# Fitting a helical minibinder to the Htaa protein

How can a small binder cover an oily surface that has charged and polar groups around it? This site on the Htaa protein from Micromonosporaceae poses that problem, mixing tryptophan, leucine, methionine and alanine with positive arginines and stretches of accessible backbone.

The target, possibly one domain of the full protein: MNSNPATAPARAYTAGQTDAGWRAMSMLARLVQRGGHPAAVTPTIELQPGEKQYGAFLVDVSAYFSTTVDYASSIFASGGLFFTGRSTETRGGWRPGERQAATITSQRLVLGEVTYDFRSLILVQPNPLDWSVSLYFQGAQPIMLRGPWVPWMTVVMCAELYGSSWPPGHAAELDFPIKDMCENAQ

The starting 65-residue binder: MDYDLSDYSDKEKLSFLEQFLEQNKILYEAELKHLKNKKERKKLKKEFEKDKKQIEKQIKEIKSK

Predicted complex (target, then binder):
């Protein structure tokens, strides 16, 4: 399921930025597969007790919105046009990305003034060749992050989501995307 | 490596660059300990020094304003 309709953020990033982000992601993935952890960096936001900041990056953030579209239709009966029926279609789509500072910690993802606690994270859908990830948090609209460091952030979030089950051999939903990211990150 | 940071305050620019340097060094050291092949180790060192040098140049330019 590759429904990524916008590619505009790709022009905001140079080849050097994407190469560096890919190298960082690859190194982190291998580190985690060996049983390592992302290291804390100097915090740039106020942290909870015991919380560690792993990084702060520029990302393009898109929210997923669904729109119900009504189609008028006509039912033609013998003797002429009689009633119009209605058909309803729900269309979904990602809004164009808005560039924001993203802070990723051991507990949460902070995008601007909005905080996404990892305890409500349900699903991570990486698309590392597009430098993007779709995130599904309980009770929130899906969001998509895109940027040179997003694949790195994806590895962090997968490690936090699955904990001792990381690397992905223990989590069916994570197994294919993360394994592909780690093995295809060259 | 060129980052386009023109839309951000000098404080934000420095924070992003310093976060990159800090995390990248940690990743590099961990990866270097793991690599067995001398050619791969040399390539990794080269790439790390290149990325580091470019970022440090950007930091100096911001701080010298």
């Amino acid at each position: 399921m590759n429904s990524n309709p916008a590619t505009a953020p790709a022009r905001a990033y140079t080849a050097g930025q994407t190469d560096a982000g890919w190298r960082a992601m690859s190194m982190l993935a291998r580190l985690v597969q060996r049983g390592g952890h992302p290291a804390a960096v100097t915090p740039t936001i106020e942290l909870q007790p015991g919380e560690k900041q792993y990084g702060a990056f520029l990302v393009d953030v898109s929210a997923y919105f669904s729109t119900t579209v009504d189609y008028a239709s006509s039912i033609f009966a013998s003797g002429g046009l009689f009633f119009t029926g209605r058909s309803t279609e729900t269309r979904g789509g990602w809004r164009p990305g808005e560039r924001q500072a993203a802070t990723i910690t051991s507990q949460r993802l902070v995008l601007g003034e909005v905080t996404y606690d990892f305890r409500s994270l349900i699903l991570v859908q990486p698309n590392p060749l597009d430098w993007s990830v779709s995130l599904y948090f309980q009770g929130a609209q899906p969001i998509m992050l895109r940027g040179p460091w997003v694949p790195w952030m994806t590895v962090v979030m997968c490690a936090e989501l699955y904990g001792s089950s990381w690397p992905p051999g223990h989590a069916a939903e994570l197994d294919f995307p993360i394994k592909d990211m780690c093995e295809n990150a060259q | 490596m060129d980052y386009d940071l023109s839309d951000y305050s000098d404080k934000e620019k420095l924070s992003f660059l310093e976060q990159f340097l800090e995390q990248n060094k940690i990743l590099y050291e961990a990866e270097l300990k793991h690599l067995k092949n001398k050619k791969e180790r040399k390539k990794l060192k080269k790439e790390f020094e290149k990325d580091k040098k470019q970022i440090e140049k950007q930091i100096k330019e911001i701080k010298s304003k």

None of these binders has been made or tested, so all structures and outcomes are computed predictions.

The binder's first helix supplies most of the interface, and its second helix reaches the target's Arg23. Each mutant is built from, and compared with, the best design so far, called the template.

## Acidic side chains facing arginines

Is the E31K mutant predicted to strengthen or weaken binding? It is predicted to weaken it greatly, and the starting design remains the template. Glu31, on the binder's first helix, lies against the target's Met27 and forms salt bridges with its Arg30 and Arg34. With lysine there, the binder has no reliable placement, probably because attraction to those arginines turns into repulsion.

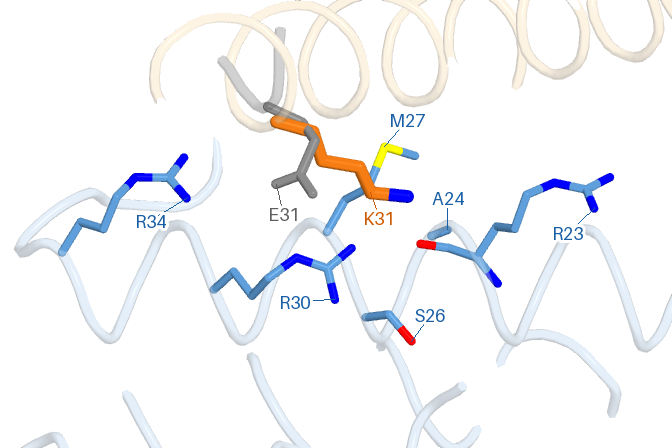
E31K laid onto the template's pose near target Met27, Arg30 and Arg34, with the old side chain gray, the new one orange and the target's residues blue. Only one of the repeated predictions is pictured each time, with dashes for its possible hydrogen bonds; a bond that most other predictions lack is treated as absent in the text.

Is the E47R mutant predicted to be the better binder? No, it is predicted to be far worse and is dropped. Glu47, on the binder's second helix, rests against target Arg23, which also pairs with binder Asp51. The mutant's position is uncertain, but placing one arginine against another plausibly spoils this patch of complementary charge.

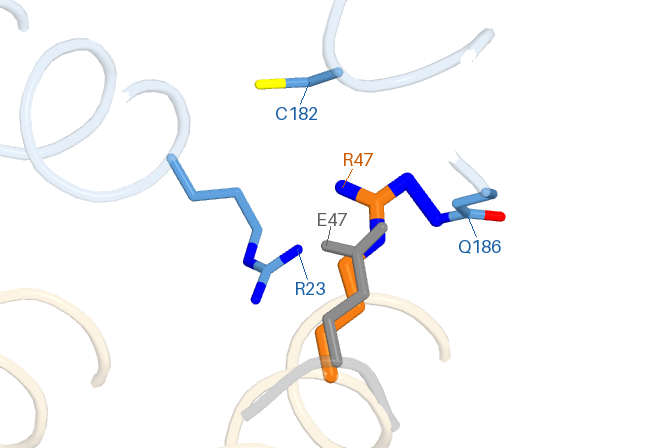
E47R with target Arg23, Cys182 and Gln186.

## The first helix, from tryptophans to arginines

Would you expect Y3M with Q19A to help the binder engage the target? No, the pair is predicted to hinder engagement, and neither edit is kept. Binder Gln19 touches target Val41 and hydrogen-bonds to the target's Gln53 and the backbone of its Thr42 and Ala56. Alanine's side chain cannot make such bonds. The binder shifts, bringing Ala19 against target Trp149 and its previously unengaged loop position 3 against target Pro148, while its Gln23 loses a bond to target Ala39. The lost polar contacts may outweigh the new packing.

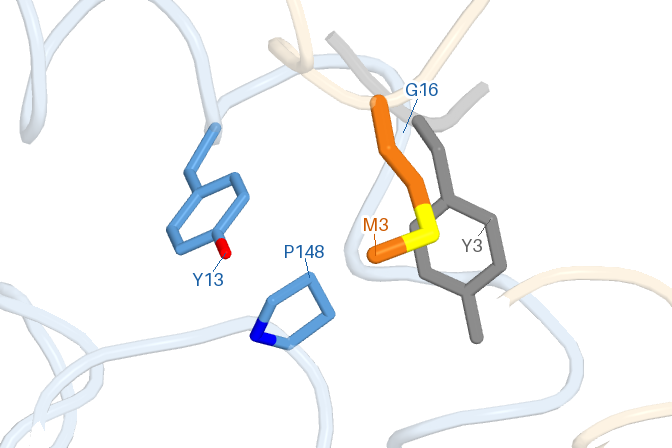
Y3M near target Tyr13, Gly16 and Pro148, with the old binder laid onto the new pose.

True or false: F20Y strengthens predicted binding. False; modelled binding gets much weaker, so phenylalanine stays. Binder Phe20 sits against the target's Ala20 and Trp149. Tyrosine adds only a hydroxyl, yet no dependable binding arrangement emerges. This nonpolar spot probably lacks the room or the hydrogen-bond partner that the hydroxyl needs.

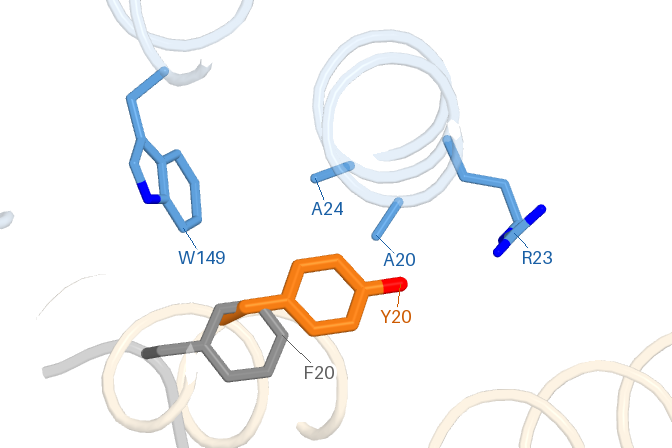
F20Y with target Ala20, Arg23, Ala24 and Trp149.

Is Q23V with A30W predicted to strengthen or weaken binding? The pair is predicted to weaken it sharply and is discarded. Binder Gln23 lies against target Trp152 and hydrogen-bonds to the backbone of target Ala39 and Tyr54, while binder Ala30 only grazes target Leu31 and Arg34. The mutant cannot be placed with confidence. Valine gives up the hydrogen bonds and tryptophan may crowd the interface, so either could be responsible.

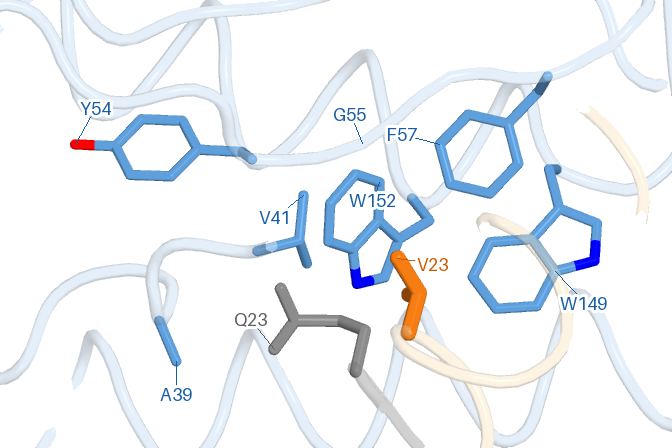
Q23V with target Ala39, Tyr54, Trp149 and Trp152.

Is the E31R mutant predicted to be the better binder? No, it is predicted to be much worse, and the binder keeps Glu31. Like lysine, arginine presents a positive charge where glutamate pairs with target Arg30 and Arg34, and the binder's position again becomes unclear. The matching results suggest that charge is the cause.

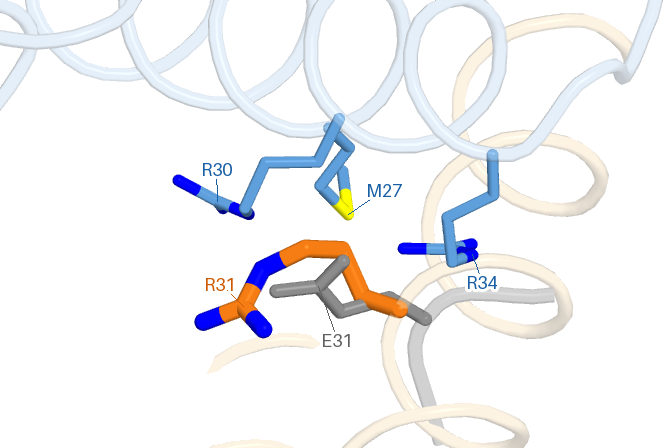
E31R laid onto the template's pose beside target Met27, Arg30 and Arg34.

Would you expect S15Q with F20Y to help engagement? No, it is predicted to hinder it severely, and the template stands. Binder Ser15 only brushes target Thr44, whereas binder Phe20 contacts target Ala20 and Trp149. The mutant finds no convincing fit. F20Y alone does the same, so this result says little about S15Q except that it offers no rescue.

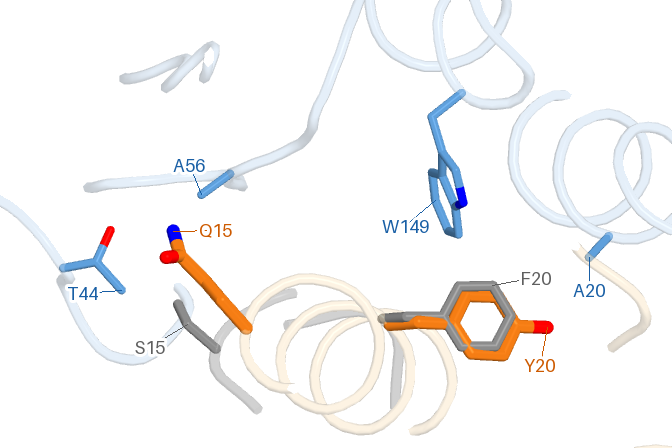
F20Y and S15Q with target Ala20, Thr44, Ala56 and Trp149.

True or false: E31Q with H34G strengthens predicted binding. False; computed binding is far weaker, and both edits are dropped. Glutamine keeps roughly the shape of binder Glu31 but cannot form its salt bridges. Glycine removes the binder's His34 ring from target Arg34 and tends to loosen helices. With the complex poorly defined and neither edit tried alone, the blame cannot be divided.

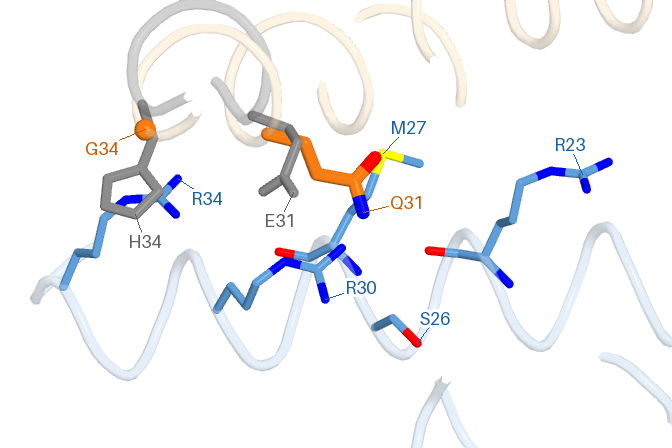
E31Q and H34G laid onto the template's pose near target Met27, Arg30 and Arg34.

## The N-terminal loop and the first helix

Is D2I with F20H predicted to strengthen or weaken binding? It is predicted to weaken it, leaving the template unchanged. In the binder's loop, Asp2 has no steady partner, whereas Ile2 skims target Thr14 and Gln17, and binder Asp4 gains a salt bridge to target Arg11. Binder His20 still touches target Trp149 and now hydrogen-bonds to it, but loses phenylalanine's contact with target Ala20. As with tyrosine, a more polar ring seems a poorer match, though D2I may contribute.

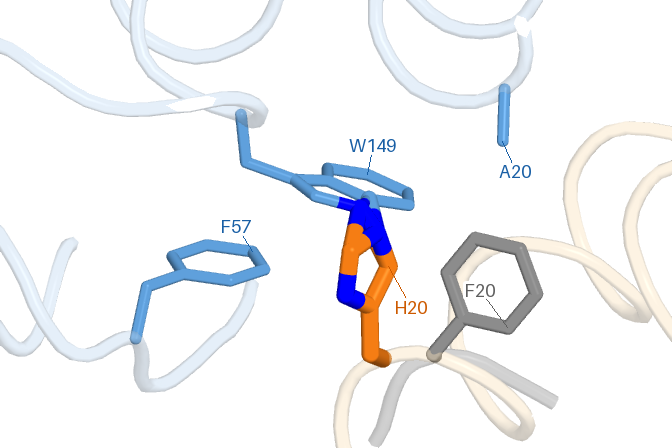
F20H with target Ala20, Phe57 and Trp149.

Is the mutant carrying D7S and E31D predicted to be the better binder? No, it is predicted to be worse and is set aside. Binder Asp31 preserves the salt bridges to target Arg30 and Arg34, and loop position 7, previously free, hydrogen-bonds to target Arg99. However, the binder moves. Its Tyr3 reaches the target's loop around Gly147, but its Phe16 leaves target Ala101 and its Gln19 loses bonds to target Thr42 and Gln53. The shorter acid may pull the helix out of position, although D7S could also drive the shift.

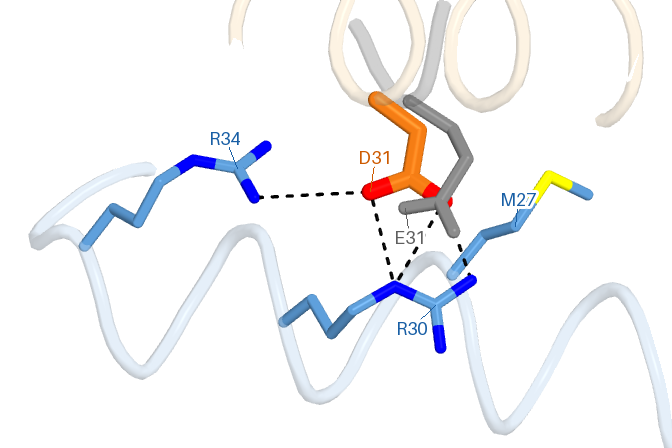
E31D with target Met27, Arg30 and Arg34.

## The middle of the binding face

Would you expect S15F with N24S to help engagement? No, the prediction is a large loss, and neither edit carries forward. On the binder's first helix, Ser15 makes only glancing contact with target Thr44, as does binder Asn24 with target Met27. Yet the mutant has no trustworthy placement. Such light contacts do not explain so large an effect.

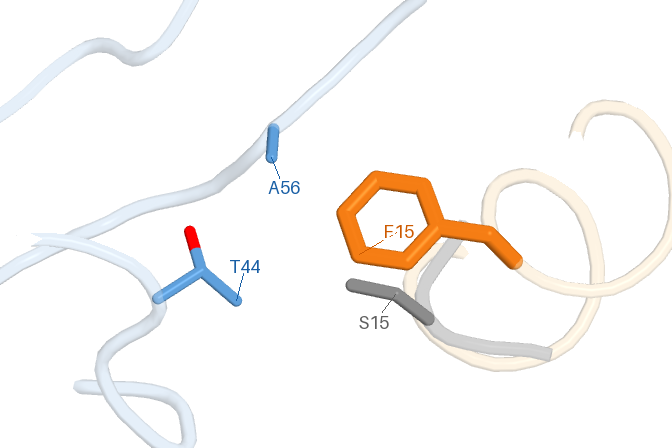
S15F with target Thr44 and Ala56.

True or false: L27A strengthens predicted binding. False; modelled binding gets weaker, so leucine stays. Binder Leu27 nestles among the target's Ala24, Met27, Leu28 and Trp152, of which alanine reaches only Met27. The binder shifts, gaining loop contacts through its Tyr3 while its Phe16 and Gln19 lose some of theirs. Leucine's bulk appears to fill this hydrophobic patch and hold the helix in place.

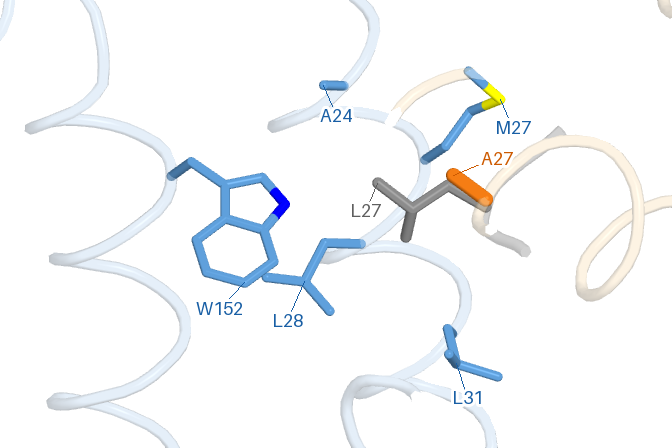
L27A with target Ala24, Met27, Leu28 and Trp152.

Is M1H with L27I predicted to strengthen or weaken binding? It is predicted to weaken it, and the pair is not kept. Binder Met1, at the tip of the loop, has no lasting target contact, and the mutant's placement is too uncertain to read. Isoleucine is as large as leucine but branches nearer the backbone, so it may fit the patch around target Leu28 and Trp152 less well. An effect of M1H remains possible.

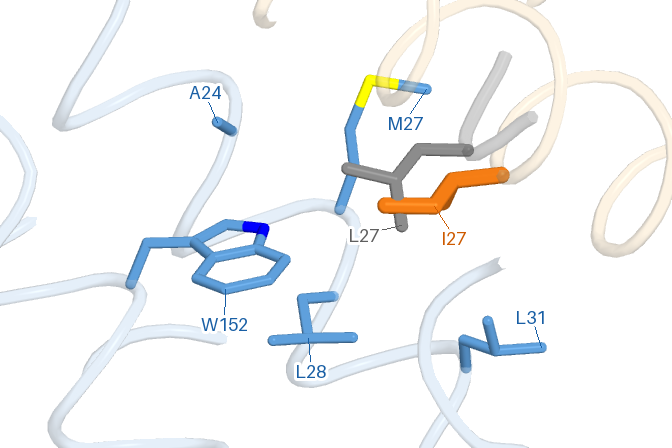
L27I with target Ala24, Met27, Leu28 and Trp152.

## The target's flanking loops

Is the mutant carrying I26R and H34Y predicted to be the better binder? Yes, it is predicted to be better and becomes the template. On the binder's first helix, Ile26 simply leans on target Ala39, whereas the longer, polar Arg26 hydrogen-bonds to the backbone of target Ala40. Binder Tyr34 lies against target Arg34, as histidine does. The binder also repositions, so that its Asp2 bonds to target Thr18, its Tyr3 meets target Trp131, and its Phe16 leaves target Ala56, Leu58 and Ala101. The new backbone bond and loop contacts plausibly help, but neither edit can be credited alone.

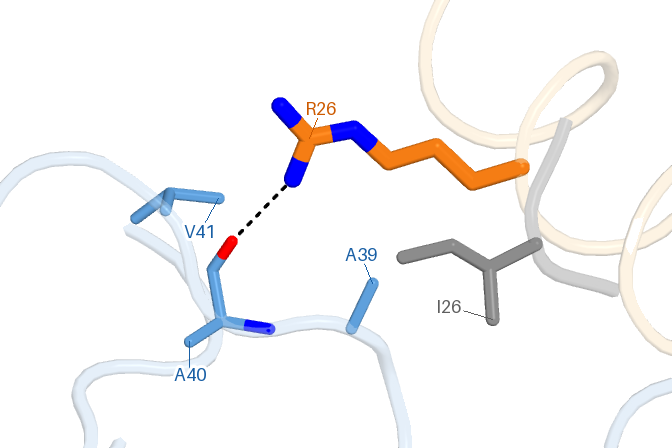
I26R with target Ala39, Ala40 and Val41.

Would you expect F16Y to help this template engage the target? Yes, it is predicted to help, and the edit is kept. In the repositioned first helix, binder Phe16 rests on target Pro148 and Trp149. Tyrosine preserves that packing, and binder Phe20 gains contact with target Ala24. No hydrogen bond to the target appears for the hydroxyl, so a subtle improvement in seating is only a possible explanation.

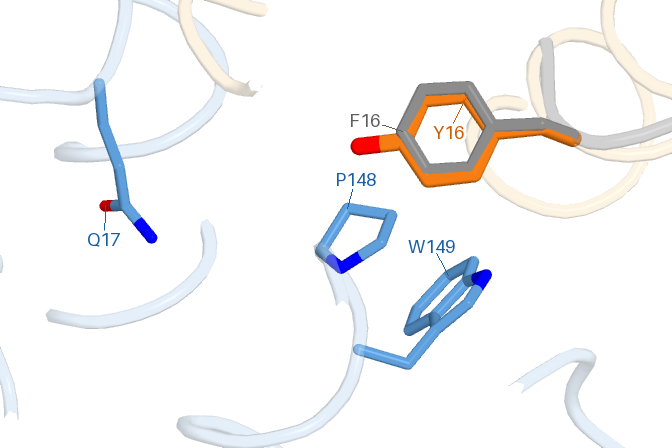
F16Y with target Gln17, Pro148 and Trp149.

## The whole interface

The best design combines I26R, H34Y and F16Y. Its interface is modelled with confidence, and it is predicted to bind far better than the starting design.

Its sequence: MDYDLSDYSDKEKLSYLEQFLEQNKRLYEAELKYLKNKKERKKLKKEFEKDKKQIEKQIKEIKSK

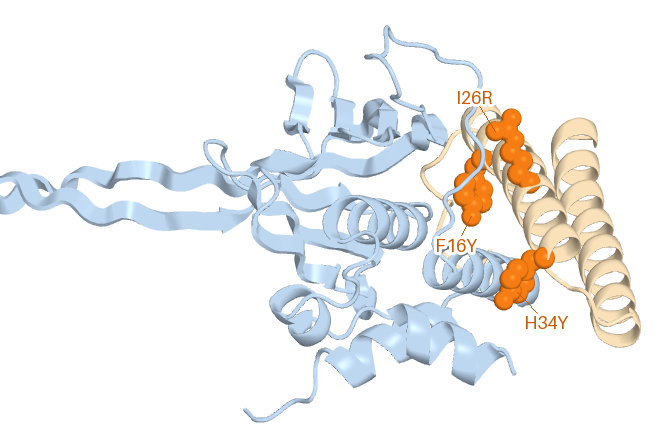
The final complex, with the target pale blue, the binder pale orange and the side chains changed by F16Y, I26R and H34Y as orange spheres.

What does this target want from a binder? The predictions favor a nonpolar center, with binder Phe20 against target Ala20 and Trp149, and binder Leu27 against target Met27, Leu28 and Trp152. They favor acids opposite the arginines: binder Glu31 for target Arg30 and Arg34, and binder Glu47 and Asp51 for target Arg23.

Around that center, the favored binder reaches target backbone with the long polar side chains of Gln19 and Arg26, and keeps its Gln23 against the tryptophans. Its Tyr3 and Tyr16 cover target Pro148, and its Tyr34 lies against target Arg34.

The predictions argue against positive charge at binder positions 31 and 47, a more polar ring at 20 and a small side chain at 27. Less certainly, because the edits come in pairs, they also discourage shortening or neutralizing the binder's Glu31, changing the branching of its Leu27, and replacing its Gln19 or Gln23 with small nonpolar residues.